# Reading a nanobody interface on a DUF5615 protein

A tyrosine lies on a strand near the end of the target, a bacterial DUF5615 domain-containing protein, with an acidic residue on one side and a leucine on the other. Here we follow a nanobody modelled against that strand and the neighbouring helices and loops. The structures and outcomes are all model predictions, and experiments might tell a different story.

Target sequence: MRVLFDQGTPAPLREHLPGCEVRTAFEMGWSRLKNGELLAMADHDFDVLVTTDQNLRYQQNLTGRKTALLILPTTSWPRLRSRVADIAAALGGMKAGDYLELP

Starting nanobody: QVQLQESGGGLVQAGGSLRLSCAASGRTFLVPSMGWFRQAPGKEREFVAAVELRSGSTYYADSVKGRFTISRDNAKNTVFLQMNSLKPEDTAVYYCAGIQRLEGLDNDELYTYWGKGTQVTVSS

Co-folded model of the target and the binder:
């Protein structure tokens, strides 16, 4: 599974996602893209975008998109570290065009 | 991993009412939207109603608009289908289903989680 992290997603999370090939927006040269633009860039190369931008919950821009979207509740790695099992469960079940929010 | 369990089916006379319940358990954050489908013997499964759980936005098949109401109780991880003015044509097995999308909720091929179904029989 090819996974893209936005700038707000803590990089250490990648070490807890076996079976995921993780890239960050920084590694891709996409650090300046807004999340709508980032999702559009990701559509051909990634299966899932992981983001902390909760504004996406108000708009449904996933029609016709292949990259799934996972929204995390916080940018805090210590808080997310206790949730890695839930994050892994979400990623393992996501299909093209899916939308999930971790509470 | 989400499990869905329907209840509230039964036999009712035409013009009567029933209320179906669907309780979700497990990692319920994996189900942002839930719907009801039905299948009568010899017919294809058809969409009945759906709700996006966070917003409460609802969707209905034309055949049930004005008669059926879908609702949710997020504290109990439960979705309800209030069925009023029942007709013999509403006789079917009713399935609760969960989908990992906020749109396309009338397309059963996109649903990931399914209950076992509950029988509704409307006698004339």

Residues are numbered sequentially along each chain, without an antibody numbering scheme. The nanobody's CDR1 loop covers target D86, A89, A90 and residues near the chain's end. CDR2 faces target R57 and E101, while CDR3 runs along the stretch leading into target Y99. Every swap is in the binder, and each mutant is built from and compared with the current lead, the best design so far.

## 1. Q100K

What happens when Q100 in CDR3 becomes lysine?

Result: Computed binding goes down. The glutamine hydrogen-bonds to target D98 and the backbone of target G93. Lysine keeps the backbone pairing with target Y99 and still rests against target D98 and L100, but it bonds to the backbone of target G92 instead of G93. It makes no hydrogen bond to D98, which may be the cost.

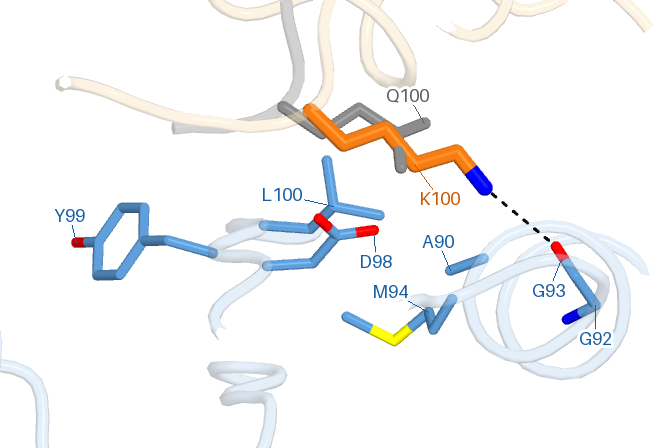
Q100K near target G92, G93, D98 and Y99, with the old side chain gray, the new one orange and target residues blue. Throughout, dashed lines are the polar contacts of just the one model drawn; the text follows the consensus of the predictions, so the two can differ.

## 2. R54K

Does it matter whether CDR2 position 54 holds arginine or lysine?

Result: The lysine mutant outperforms the starting design in silico and becomes the current lead. Both side chains form a salt bridge with target E101 while sitting near the like charge of target R57. Lysine also lies against R57, and binder F29 gains contact with target A90. The slimmer side chain may fit this spot more easily.

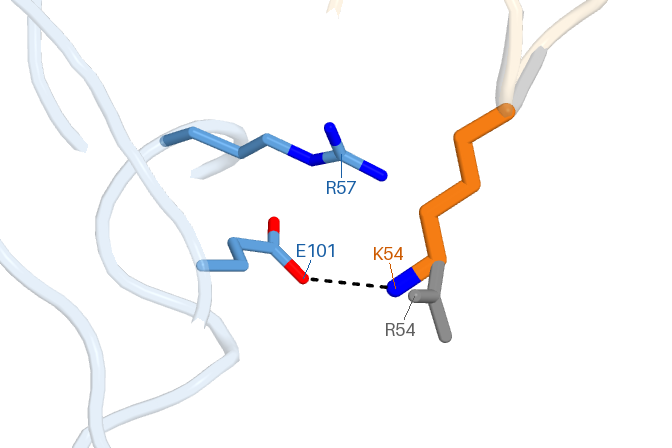
R54K beside target R57 and E101.

## 3. S55E

What does a glutamate do in place of S55, next door in CDR2?

Result: The swap is expected to enhance affinity, and it is carried forward. Serine has no lasting contact with the target, whereas the longer glutamate leans on target Y58 and hydrogen-bonds to it. That new reach plausibly outweighs the loss of packing between binder E103 and target T63.

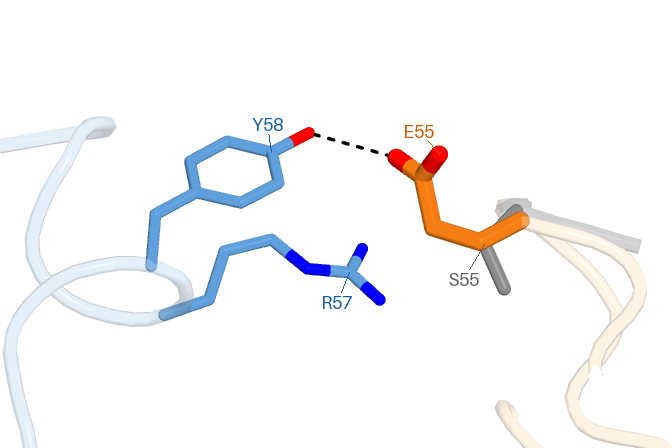
S55E with target R57 and Y58.

## 4. Q100K

With K54 and E55 in place, how does Q100K in CDR3 fare?

Result: It again underperforms in silico, so Q100 stays. This time lysine retains the bond to the target G93 backbone, but the hydrogen bond to target D98 is still missing. Binder F29 also loses touch with target A90, and binder T112 loses its hydrogen bond to target K95. Any of these losses could contribute.

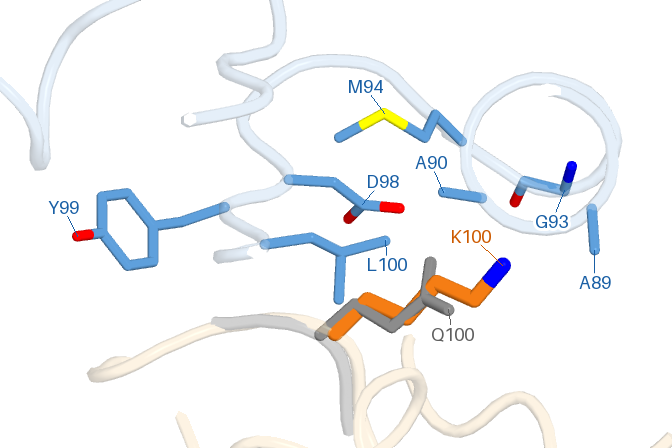
Q100K among target G93, D98, Y99 and L100.

## 5. F29Y

What follows from adding a hydroxyl to the CDR1 ring with F29Y?

Result: Computed binding drops sharply. Phenylalanine nestles among target D86, A90, L102 and P103. Tyrosine gives up A90 but hydrogen-bonds to D86, and binder E55 gains a salt bridge with target R57. These contacts hardly explain so large a fall, though a polar hydroxyl may be costly in such a greasy patch.

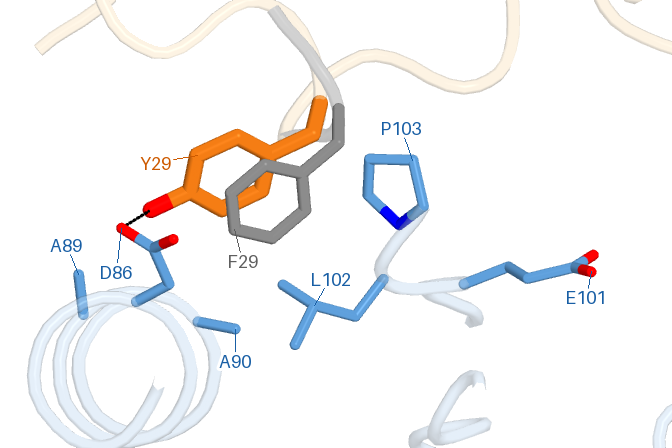
F29Y against target D86, A90, L102 and P103.

## 6. K54N

How does a short, neutral asparagine compare with K54 in CDR2?

Result: K54N is predicted to be very harmful. The salt bridge with target E101 disappears, and asparagine only grazes target R57. Binder E55 loses its hydrogen bond to target Y58 as well. Removing a positive charge near R57 evidently does not make up for these losses.

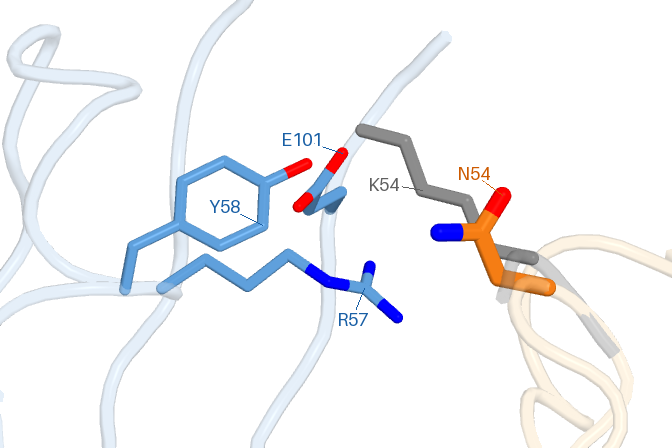
K54N near target R57, Y58 and E101.

## 7. R101S

What if R101 in CDR3 is shortened to serine?

Result: A large loss of affinity is expected. The arginine forms a salt bridge with target D98, hydrogen-bonds to the backbone of target A96 and lies across target G97. The mutant cannot be placed reliably, so its contacts are unknown. Serine presumably lacks the reach and charge to hold this loop.

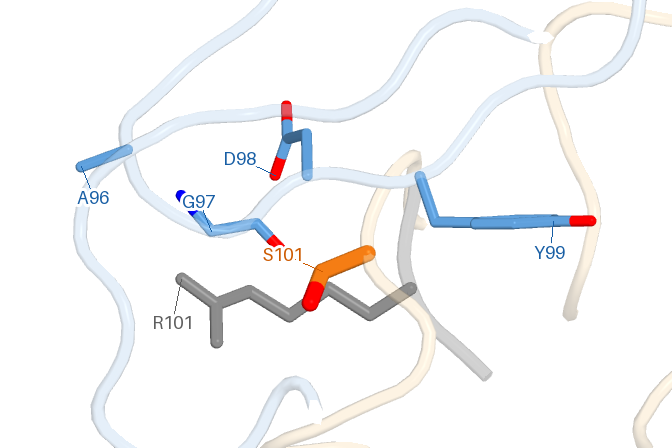
R101S laid onto the earlier design's pose, beside target A96, G97 and D98.

## 8. Q100K, E103T and T112D

What happens when CDR3 takes Q100K, E103T and T112D together?

Result: Computed binding goes up, and all three swaps enter the current lead. D112 replaces threonine's hydrogen bond to target K95 with a salt bridge, despite being near the like charge of target D98. T103 abandons glutamate's hydrogen bond to target T63. K100 keeps the bonds to the target G93 and Y99 backbones but lacks the one to D98. Elsewhere, binder E55 gains a salt bridge with target R57.

This mutant alone cannot assign credit among the swaps. It does show that a swap which fares poorly by itself can belong to a favorable combination.

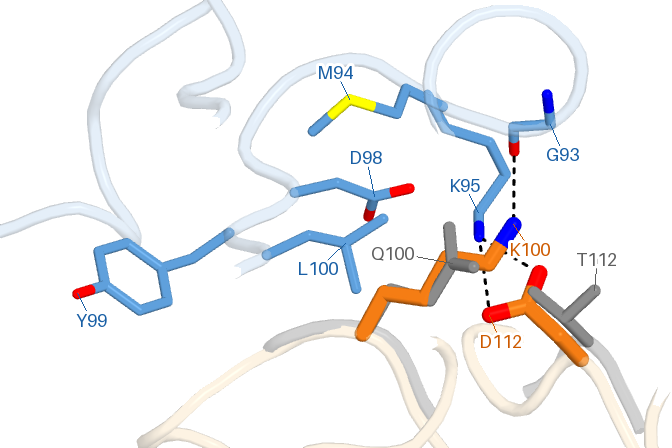
Q100K and T112D with target G93, K95, D98 and Y99.

## 9. K54N

Alongside the revised CDR3, what does K54N do in CDR2?

Result: It is expected to reduce affinity, and lysine stays. Asparagine now sits against target R57, much as lysine does, but has no salt bridge with target E101. That missing charge pair is common to both asparagine mutants, making it the likely cause.

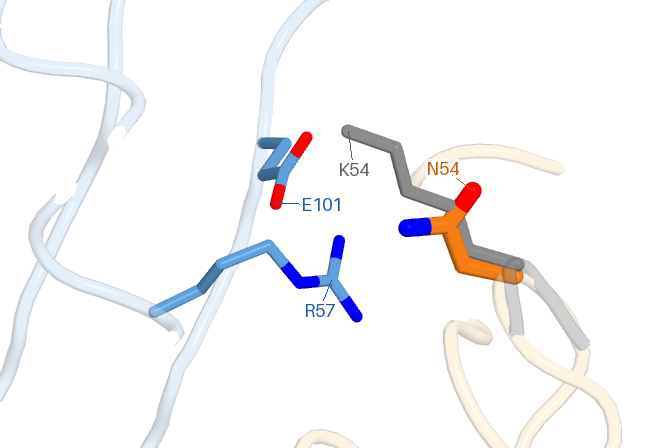
K54N with target R57 and E101.

## 10. R101F

How does an aromatic ring serve in CDR3, through R101F?

Result: The mutant underperforms badly in silico. No dependable binding pose emerges to compare with arginine's hold on target A96, G97 and D98. Since both small serine and bulky phenylalanine fare poorly, the position probably needs arginine's charge and hydrogen-bond donors, which bulk cannot replace.

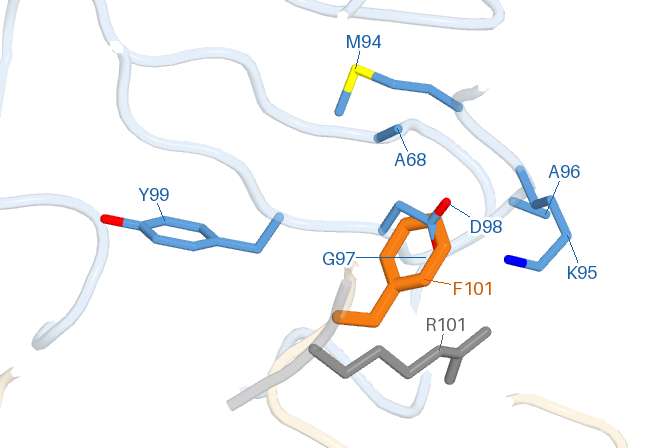
R101F overlaid on the earlier design's pose, near target A96, G97 and D98.

## 11. L30W, K54D and K100Y

What comes of changing every CDR at once, with L30W, K54D and K100Y?

Result: Computed binding falls steeply. In the current lead, L30 touches target A90, K54 pairs with target E101, and K100 lies along target D98 and L100. The swaps introduce two large rings and reverse a charge. Crowding or repulsion could be responsible, but the mutant's placement is uncertain and no single swap can be blamed.

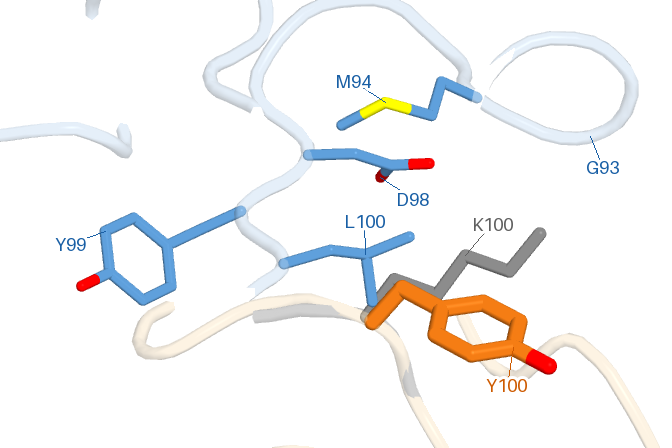
K100Y from this mutant, laid onto the earlier design's pose near target G93, D98, Y99 and L100.

## 12. D112T

What happens if D112 in CDR3 returns to threonine?

Result: The reversal is predicted to be strongly harmful. The salt bridge with target K95 goes, and threonine finds no stable contact in its place. This isolates one swap from mutant 8: in the current lead, the aspartate matters greatly, probably because attraction to K95 outweighs repulsion from target D98.

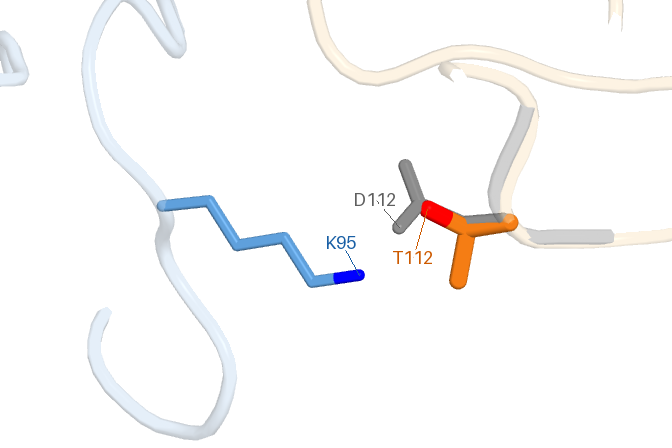
D112T beside target K95.

## 13. T103S

Does trimming a methyl group from CDR3 with T103S make a difference?

Result: The swap is predicted to be harmless, with no clear benefit either, so T103 remains. Neither threonine nor serine contacts the target consistently, which probably explains why they are interchangeable here.

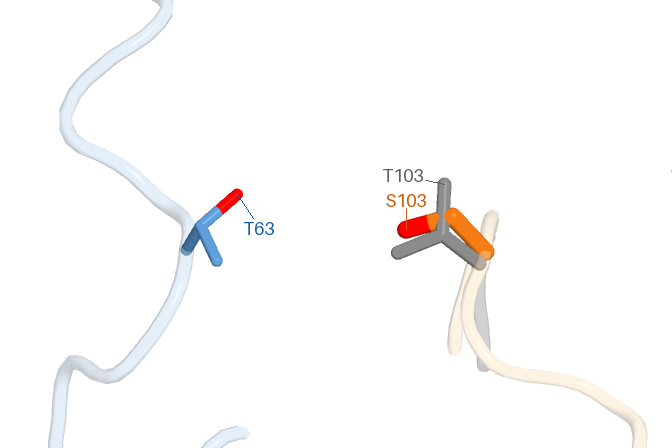
T103S in the vicinity of target T63.

## 14. L102Y

What does tyrosine do in place of the binder's L102 in CDR3?

Result: Computed binding goes down. Leucine touches target R57 and Y99, while tyrosine keeps only Y99. Binder R101 also loses its contacts with target A96 and G97, and binder E55 stops leaning on target Y58. The larger ring seems to unsettle nearby parts of the interface.

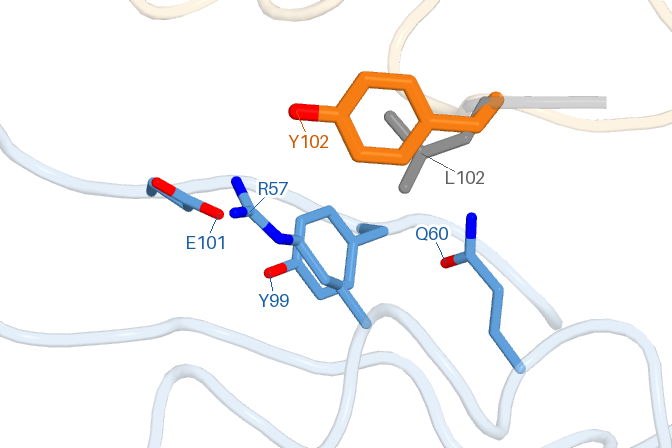
L102Y with target R57 and Y99.

## 15. L30G, E52S and R101Y

How do L30G in CDR1, E52S in CDR2 and R101Y in CDR3 fare together?

Result: The combination is expected to reduce affinity severely, and its pose is unresolved. It removes the leucine that touches target A90, a glutamate that forms a salt bridge with target R57 in the current lead, and the arginine paired with target D98. Mutants 7 and 10 suggest that losing R101 could be enough, but the individual effects cannot be separated here.

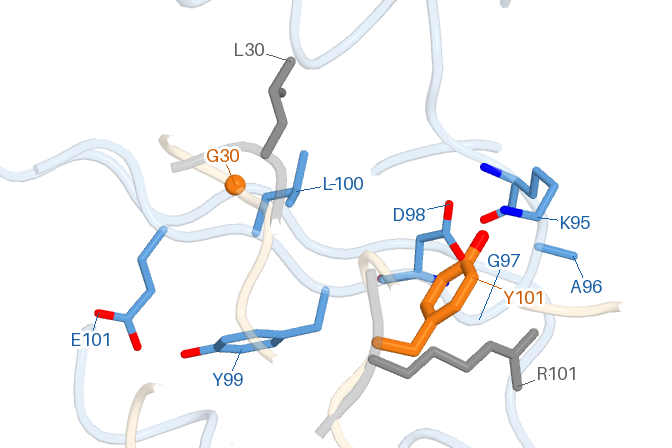
R101Y and L30G superimposed on the earlier design's pose, with target A96, G97, D98 and L100.

## 16. R27F

What changes when R27 in CDR1 becomes phenylalanine?

Result: This mutant underperforms the current lead in silico. Arginine forms a salt bridge with target D86 and rests on target A89, whereas phenylalanine settles on nothing. Binder F29 leaves target D86, L102 and P103 for target L100, and binder L30 gains packing and a backbone hydrogen bond with target E101. R27 may therefore help hold the whole loop in position.

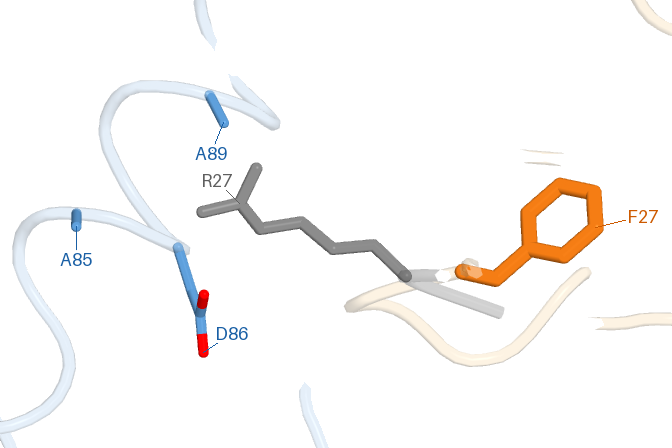
R27F near target A85, D86 and A89.

## 17. K54D

What does the CDR2 charge reversal K54D do by itself?

Result: It is predicted to be harmful. Aspartate forms a salt bridge with target R57 in place of lysine's bridge to target E101, and binder E55 loses its packing against target Y58. With binder E52 and E55 already facing R57, another acid may add little, leaving the loss of E101 uncompensated.

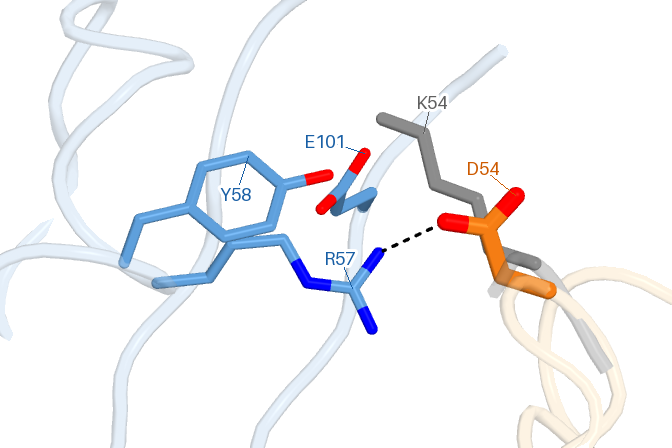
K54D among target R57, Y58 and E101.

## 18. K100A

What happens when K100 in CDR3 is cut back to alanine?

Result: Computed binding holds about level, and K100 is retained. Alanine loses the hydrogen bond to target G93 but still touches target D98 and L100 and keeps the backbone pairing with target Y99. The backbone of binder L110 gains a hydrogen bond to target K95. Lysine's long side chain and charge appear dispensable in this setting.

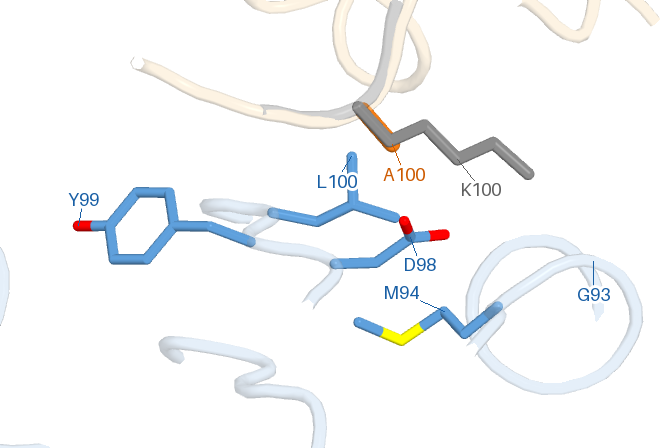
K100A with target G93, D98, Y99 and L100.

## What this target wants

The best design overall is mutant 8, which carries R54K, S55E, Q100K, E103T and T112D. It far outperforms the starting nanobody in silico, and its interface is modelled with confidence.

Final nanobody: QVQLQESGGGLVQAGGSLRLSCAASGRTFLVPSMGWFRQAPGKEREFVAAVELKEGSTYYADSVKGRFTISRDNAKNTVFLQMNSLKPEDTAVYYCAGIKRLTGLDNDELYDYWGKGTQVTVSS

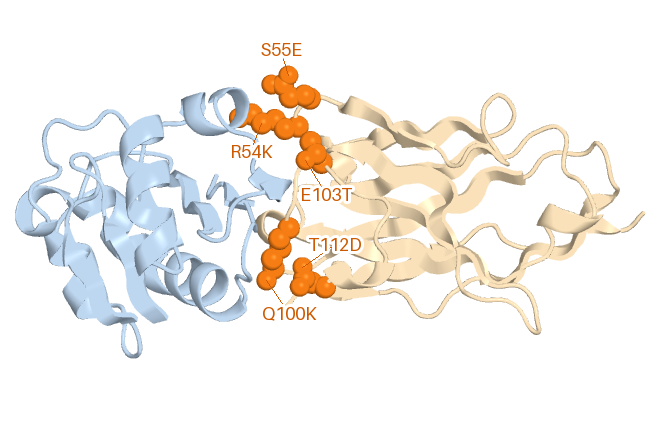
The final complex, with the target pale blue, the binder pale orange and side chains that differ from the start as orange spheres.

The predictions favor charged side chains matched to particular partners. In CDR3, they call for arginine at 101 to engage target D98 and the adjoining loop, and aspartate at 112 for target K95. In CDR2, they favor lysine at 54 for target E101 and glutamate at 55 for target Y58 and R57. In CDR1, they favor arginine at 27 for target D86.

Among the nonpolar contacts, the models prefer phenylalanine at binder position 29, between the target's helix and its tail, and leucine at binder position 102, against target R57 and Y99. Binder L30, P32 and E52 also make contacts, but none is tested alone. Binder position 100 pairs with target Y99 through its backbone and accepts lysine or alanine in the final setting, while position 103 accepts threonine or serine.

The predictions argue against tyrosine at binder positions 29 and 102, a neutral or acidic residue at 54, and removing the charge at 27, 101 or 112. They also caution against judging a swap by one new bond, since F29Y and K54D each gain one and still lower computed binding.